# Substitutions in a minibinder against 5-formyltetrahydrofolate cyclo-ligase

The target is 5-formyltetrahydrofolate cyclo-ligase from Oxalobacteraceae.

Target sequence: MPESSSVKTALRRQLLANRQGIAAEVRRHSDRLIGERLLAWLEWHPVDVLGVYWPIRSEPDLSEAYEVLAARGVKLALPVVVENNASLRYNAWTPGEPMQKDAFGVAIPVSSTAVAPQAILVPCVGFNRQGFRLGYGGGFYDRTLAAEARPLAIGIAYTMAMVSFAPDIHDIALDVVMTESLQLEAGD

Starting binder sequence: MELLKMTIDPATPGMREFIKAMRNNYEFAKEYGGDADATLRMFLEIYAEVPEEFDELFERLVNE

Predicted structure:
């Protein structure tokens, strides 16, 4: 419905403005808490390859947690857009290695070694109580999660991003959502 | 669609930011045709789990 799409566009704008307004000290503390939650969760759900993200537009910065995971031997990977309307490809990434920018201005590794993550971090502009994500509108994560051999999806957001909205028919629910204050996950 | 299981760590700075944003999200839902009642219900679910020291902040933010 055009009204539903227009509402989601306005909602994204509001949520992005809210996120931009977090005071720097609060943001840094919240980022550390989200990272600690992720590290604790992965101790009970270990993976060999984790798809992570390079933070943009005031997304939670989990770089400290990335360094800990790499030191523990977890292989990290960053998403690369191959073409519009396609699933994301994940390329191996070591913190500190040379980076370049893709056509959208997003940092990606200069190295182009493709890997298949067992789990991926999915940054959320918004998320709802049912575990659906509101992203930037490009659909790349939804297409990635629609594959039968899809990775486990770990949504990352600040608590203030929790909001009510109806998912689109093609949207895929996240498996777990982590914020600085709470965690949502499928029950047994 | 079923609700996910929620675990809350109530004594964090993110909870303050969530409470501050609640009114904006509720008013947005009312203005743009979102589900304002679902938004409020979701807030109250979280609020029921937080310590009493946030009661004063909540009352202040609701009355703004």

All structures and effects on binding are a prediction model's estimates, presumably reasonable but not measured.

## N25Y

N25Y leaves predicted affinity about the same. In binder helix 1, N25 only grazes target L15, N18, M160 and M162. The tyrosine packs against target Q14, L15 and V163, and hydrogen-bonds to N18 and the M160 backbone. These added contacts bring no clear gain, so the starting design remains the parent sequence, the best design so far and the basis of the next mutant.

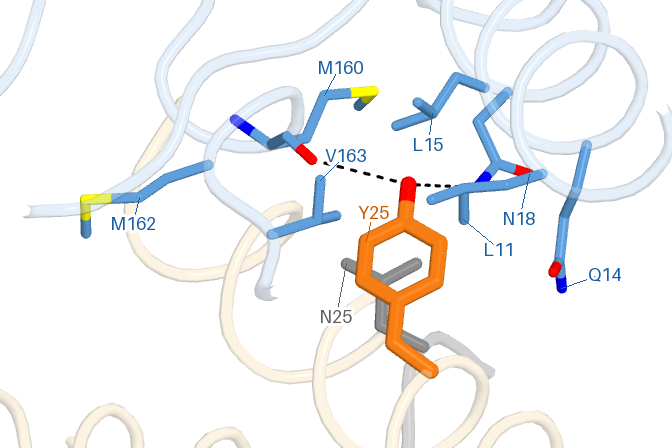
N25Y near target Q14, L15, N18, M160 and V163, with the old side chain gray, the new one orange and target residues blue. Only one of the repeated predictions is pictured each time, with dashes for its possible hydrogen bonds; the discussion ignores those that don't recur across predictions.

## I8Y/F28I

The I8Y/F28I mutant is a poorer predicted binder. In the parent sequence, strand residue I8 brushes target S181 and L182, while F28 in helix 1 rests on target A10 and L11. The mutant cannot be placed reliably. Tyrosine may crowd the strand, or β-branched isoleucine may suit the helix poorly, but the effects are not separated.

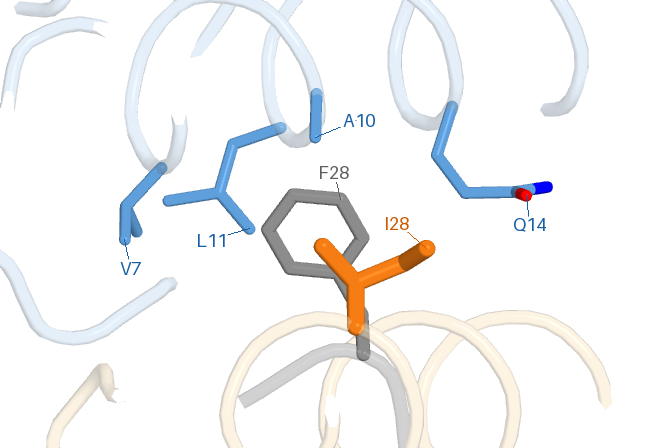
F28I beside target V7, A10, L11 and Q14.

## M6E/N25V

With M6E/N25V, the modelled interaction gets weaker, and the binding mode is uncertain. Binder M6 lies against target R129 and L184. Glutamate could in principle pair with the arginine, but it also puts a charge against the leucine. Valine at binder position 25, with its low helix propensity, may contribute too.

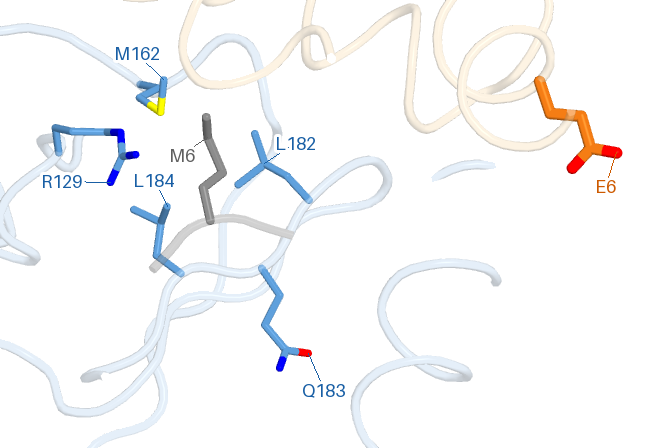
M6E laid onto the parent pose, near target R129, M162, L182 and L184.

## N24D

The predicted effect of N24D is negative. Binder N24, in helix 1, makes only glancing contact with target Q14 and N18, and the mutant has no dependable pose. Aspartate is nearly the same size, so the added charge or the lost hydrogen-bond donor is a likelier cause than crowding.

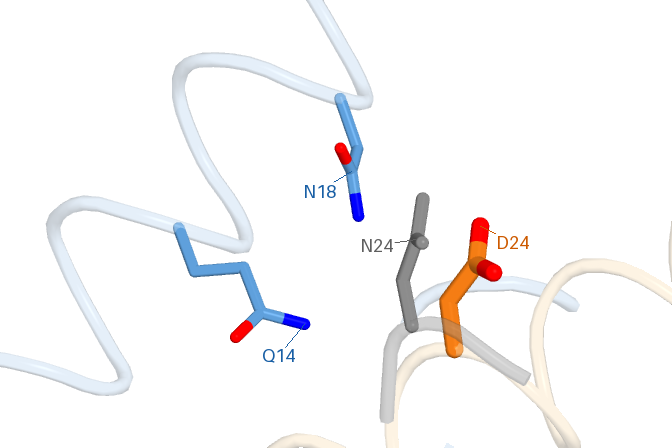
N24D beside target Q14 and N18.

## E17D/D35L

E17D/D35L is predicted to bind about as well as the parent sequence, which is retained. Either acid at binder position 17 skims target V26 and M160. In the binder's loop, D35 sits at the edge of target S164, and leucine adds only a light touch on F165. Binder Y32 gains contact with target V7, and binder T39 a backbone hydrogen bond to target S164, without evident benefit.

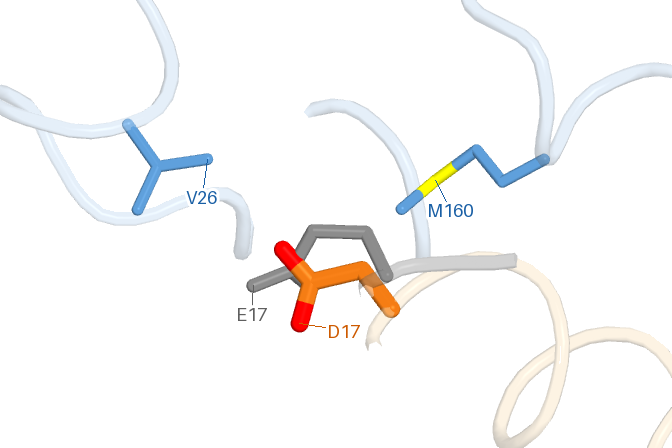
E17D beside target V26 and M160.

## F18D/A38L

Predicted affinity is lower for F18D/A38L. Binder F18, in helix 1, leans on target T159, whereas A38 in helix 2 scarcely reaches target S164. No trustworthy complex emerges for the mutant. Exchanging an aromatic ring for a charge plausibly costs packing, although the larger leucine could also interfere.

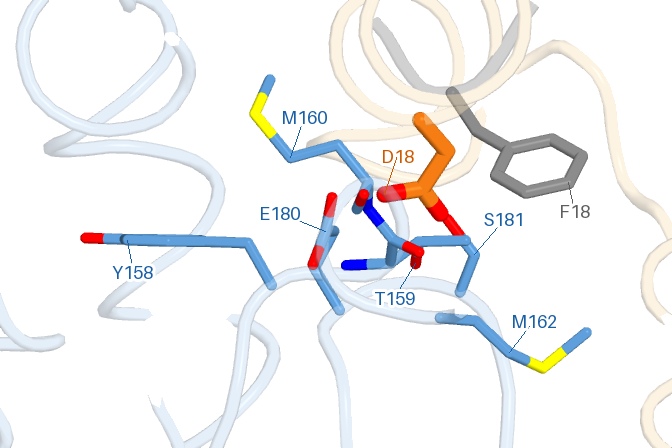
F18D superimposed on the parent pose, near target Y158, T159, M160 and M162.

## M1F

M1F has an essentially neutral predicted effect and is not carried forward. The binder's terminal methionine contacts target Q130 and F132, while phenylalanine keeps only Q130. The F132 contact therefore appears dispensable.

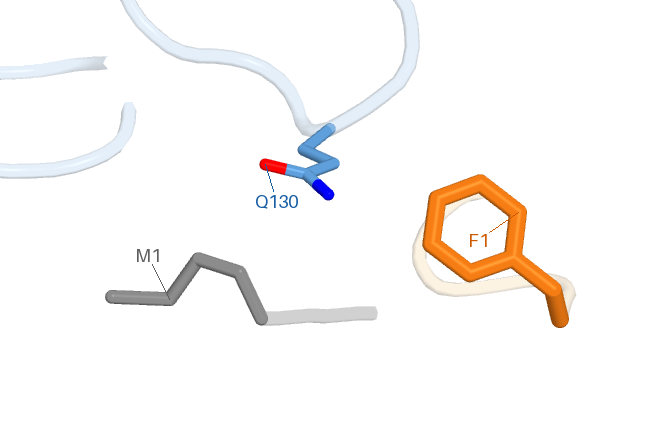
M1F beside target Q130, with the parent binder laid onto the mutant's pose.

## N25V/F28Y

N25V/F28Y is predicted to bind worse, and its position on the target is unresolved. Valine removes the binder amide near target N18, and tyrosine adds a hydroxyl to the ring that meets nonpolar target A10 and L11. Both mutants containing N25V fare poorly, but neither tests it alone.

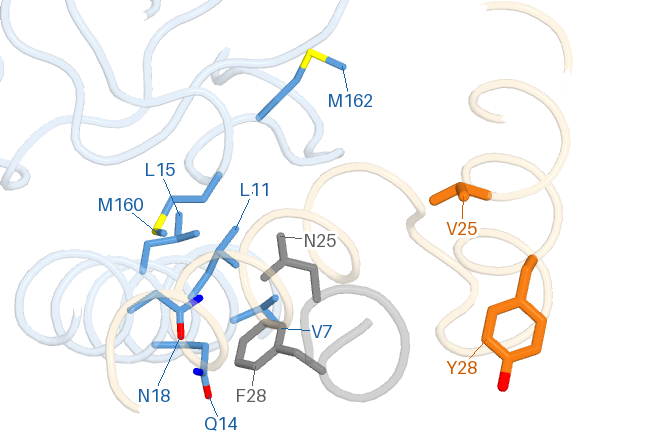
N25V/F28Y laid onto the parent pose, near target V7, L11, L15, N18 and M160.

## L4F/M6Q

The modelled interaction weakens with L4F/M6Q. Binder L4 hydrogen-bonds through its backbone to target R129 and nestles among Q130, G131, L184 and E185. Binder M6 also covers target L184. With no reliable mutant structure, a rigid ring fitting badly at position 4 and a polar amide weakening the packing at position 6 are both possible.

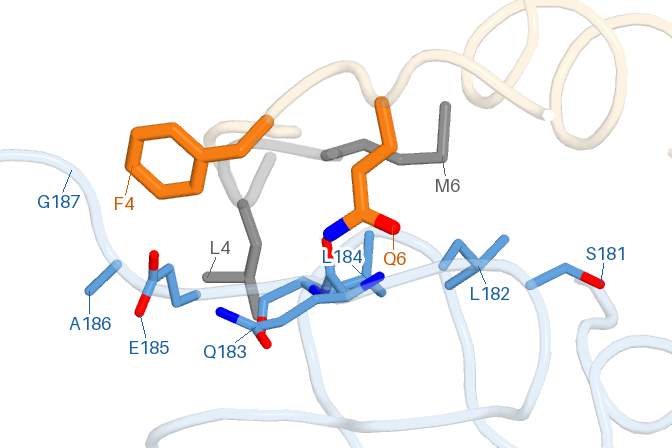
L4F/M6Q overlaid on the parent pose, along target S181 to G187.

## T7G

T7G makes a poorer predicted binder, with no well-defined pose. Binder T7 pairs with target strand residue Q183 through a backbone hydrogen bond. Glycine can still form that bond, but its flexibility probably destabilizes a strand that β-branched threonine supports.

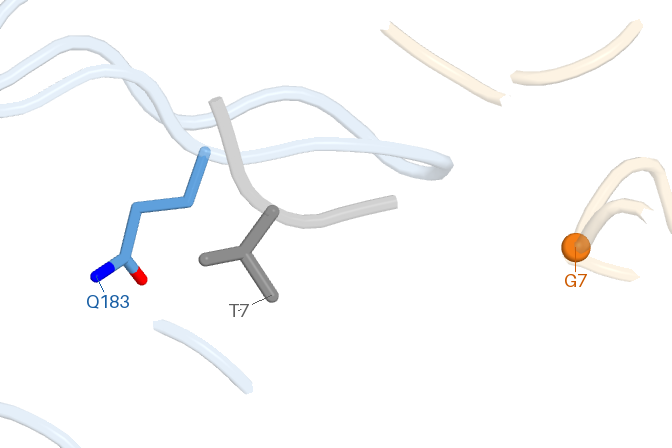
T7G laid onto the parent pose, opposite target Q183.

## L4M/M22Q

Predicted affinity is higher for L4M/M22Q, which becomes the parent sequence. Binder M4 keeps the leucine's backbone hydrogen bonds and packing, and its longer, flexible side chain also reaches target D175 and A186. In helix 1, M22 has no persistent target contact, whereas glutamine hydrogen-bonds to the backbone of target M162. Either substitution could account for the gain, which comes despite binder F28 losing its packing against target A10 and L11.

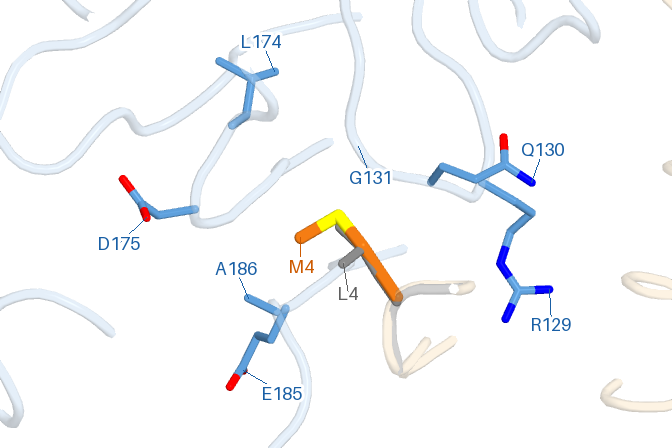
L4M among target R129, Q130, G131, D175, E185 and A186.

## D9I/N24S

D9I/N24S is predicted to bind worse than the new parent sequence and cannot be positioned with confidence. Binder D9, just past the strand, shares a backbone hydrogen bond with target S181, while N24 now has no lasting target contact. Isoleucine may disfavor the loop shape that aspartate allows, or serine may destabilize helix 1.

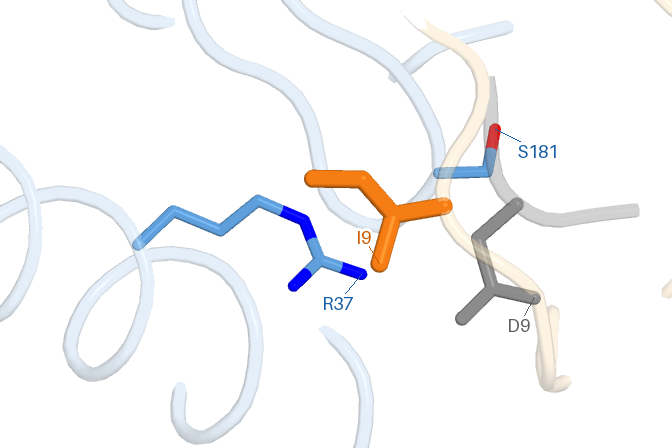
D9I near target R37 and S181.

## I46V

With I46V the modelled interaction gets much stronger, and the substitution is kept. Isoleucine and valine at this helix 2 position both contact target M162. Elsewhere, binder F18 gains packing against target M162, and binder F28 returns to target A10. Removing a methylene group may let the helices settle more closely onto the target, but the contacts do not explain the size of the effect.

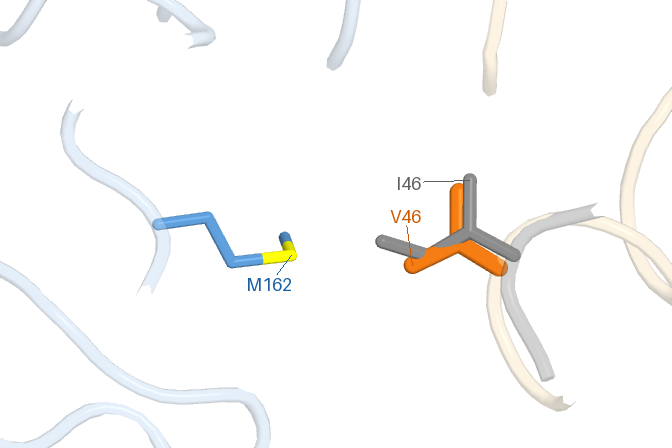
I46V beside target M162.

## F18A/A38L

The F18A/A38L mutant is a far poorer predicted binder, with no credible pose. Binder F18 now spans target T159, M160 and M162, a surface that alanine is too small to cover. Losing the ring is a plausible cause, but both F18 mutants also carry A38L, so crowding near target S164 cannot be excluded.

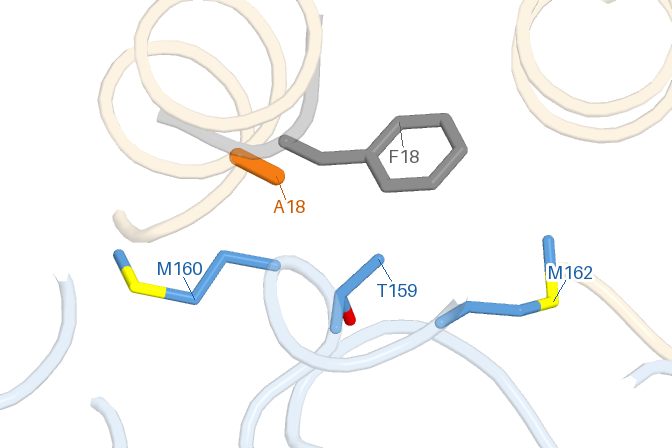
F18A beside target T159, M160 and M162.

## N25Y/D55K

The predicted effect of N25Y/D55K is positive, and both substitutions enter the parent sequence. Where binder N25 makes only marginal contacts, tyrosine again packs against target Q14, L15 and V163 and hydrogen-bonds to N18 and the M160 backbone. Binder F28 loses contact with target Q14, as does binder V46 with target M162. Position 55, in helix 3, makes no stable target contact before or after.

N25Y alone is neutral in the starting design, so the gain may reflect the changed background, an indirect effect of D55K, or both.

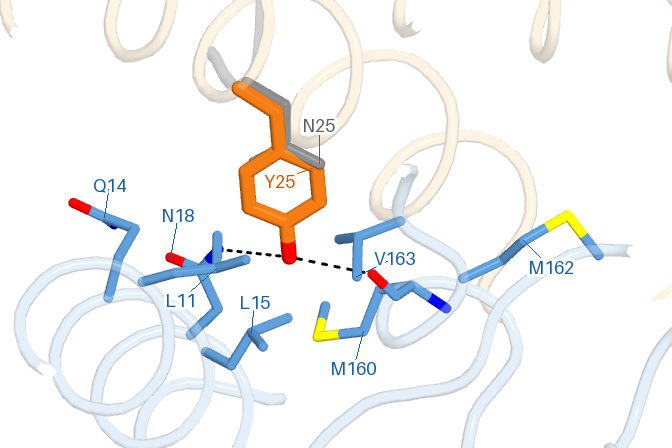
N25Y among target Q14, L15, N18, M160 and V163.

## L3K/M6I

Predicted affinity is little changed by L3K/M6I, and neither substitution is kept. At binder position 3, lysine retains the contact with target R129 but loses Q130. At position 6, isoleucine holds target R129 and L184 but gives up M162 and L182. Binder V46 regains target M162, while binder I8 leaves target L182. Unlike the mutants with E6 or Q6, this one keeps position 6 hydrophobic, which may be why it is tolerated.

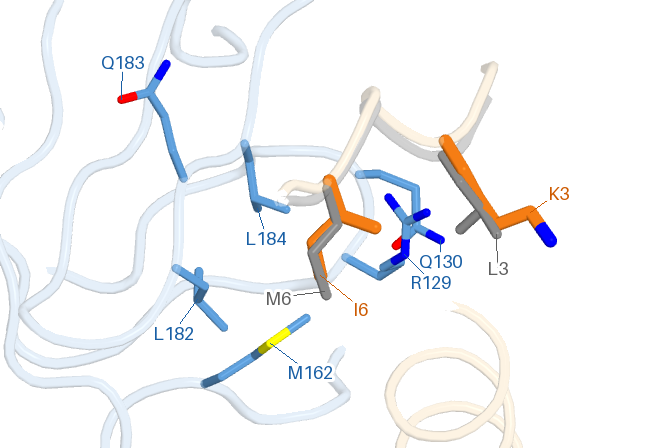
L3K/M6I near target R129, Q130, M162, L182 and L184.

## N24Q/F28L

N24Q/F28L is predicted to bind better and becomes the parent sequence. Glutamine, longer than the disengaged N24, reaches target Q14 and hydrogen-bonds to N18. Leucine fits against target A10, L11 and Q14, where F28 meets only A10. Binder Y32 also gains target V7 and A10, and binder M15 gains target S181. Helix 1 appears to sit more snugly against the target, although neither substitution can be credited alone.

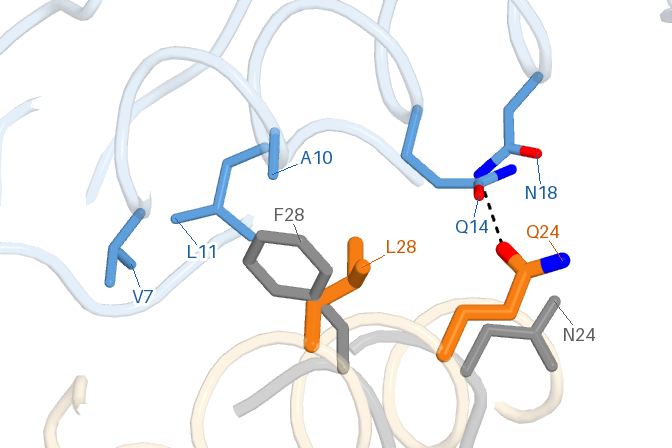
N24Q/F28L along target V7, A10, L11, Q14 and N18.

## K5M

K5M sharply lowers predicted affinity and leaves the pose undetermined. Binder K5 pairs with target E185 through the backbone, which methionine could also do, so that bond does not explain the result. The lysine's positive charge may matter beside the acidic E185.

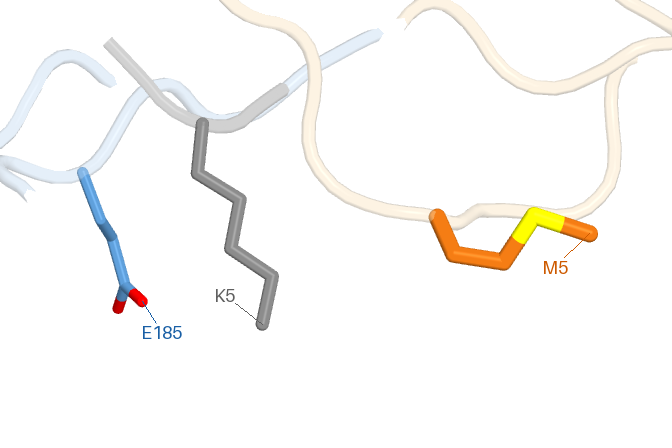
K5M superimposed on the parent pose, opposite target E185.

## L4M/M22Q/N24Q/N25Y/F28L/I46V/D55K

The best design overall carries these seven substitutions. It is a far better predicted binder than the starting design, and its interface is modelled with confidence.

Final binder sequence: MELMKMTIDPATPGMREFIKAQRQYYELAKEYGGDADATLRMFLEVYAEVPEEFKELFERLVNE

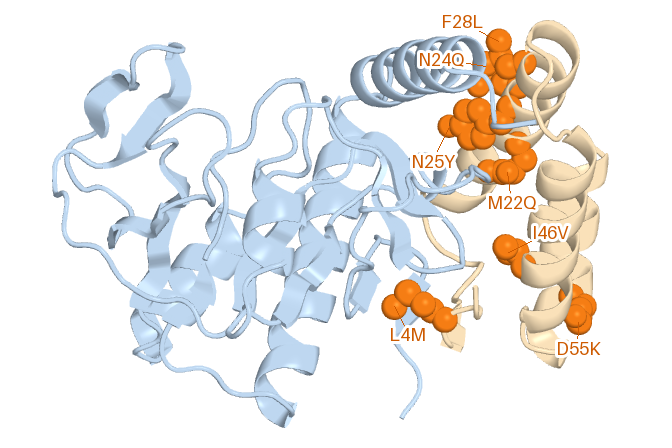
The final complex, with the target pale blue, the binder pale orange and side chains that differ from the start as orange spheres.

The predictions favor a binder whose N-terminal segment pairs with the target backbone, joining binder positions 4, 5, 7 and 9 to target R129, E185, Q183 and S181, respectively. Side chains matter even here: lysine is strongly preferred to methionine at 5, and threonine to glycine at 7. Paired substitutions suggest a flexible hydrophobic residue at 4 and methionine or isoleucine at 6.

On binder helix 1, the favored arrangement, also inferred from paired substitutions, has an aromatic F18 over target T159, M160 and M162, and leucine at 28 against target A10, L11 and Q14. Between them, binder Q22, Q24 and Y25 offer long, neutral hydrogen-bonding side chains to target N18 and the M160 and M162 backbones. In helix 2, binder M42 covers target R129 and M162 to S164, and valine is much preferred to isoleucine at 46.

Besides K5M and T7G, the predictions argue against aspartate at binder position 24. With less certainty, they disfavor polar residues at 6, loss of the ring at 18, aromatic residues at 4 or 8, isoleucine at 9, valine at 25, isoleucine or tyrosine at 28, and leucine at 38.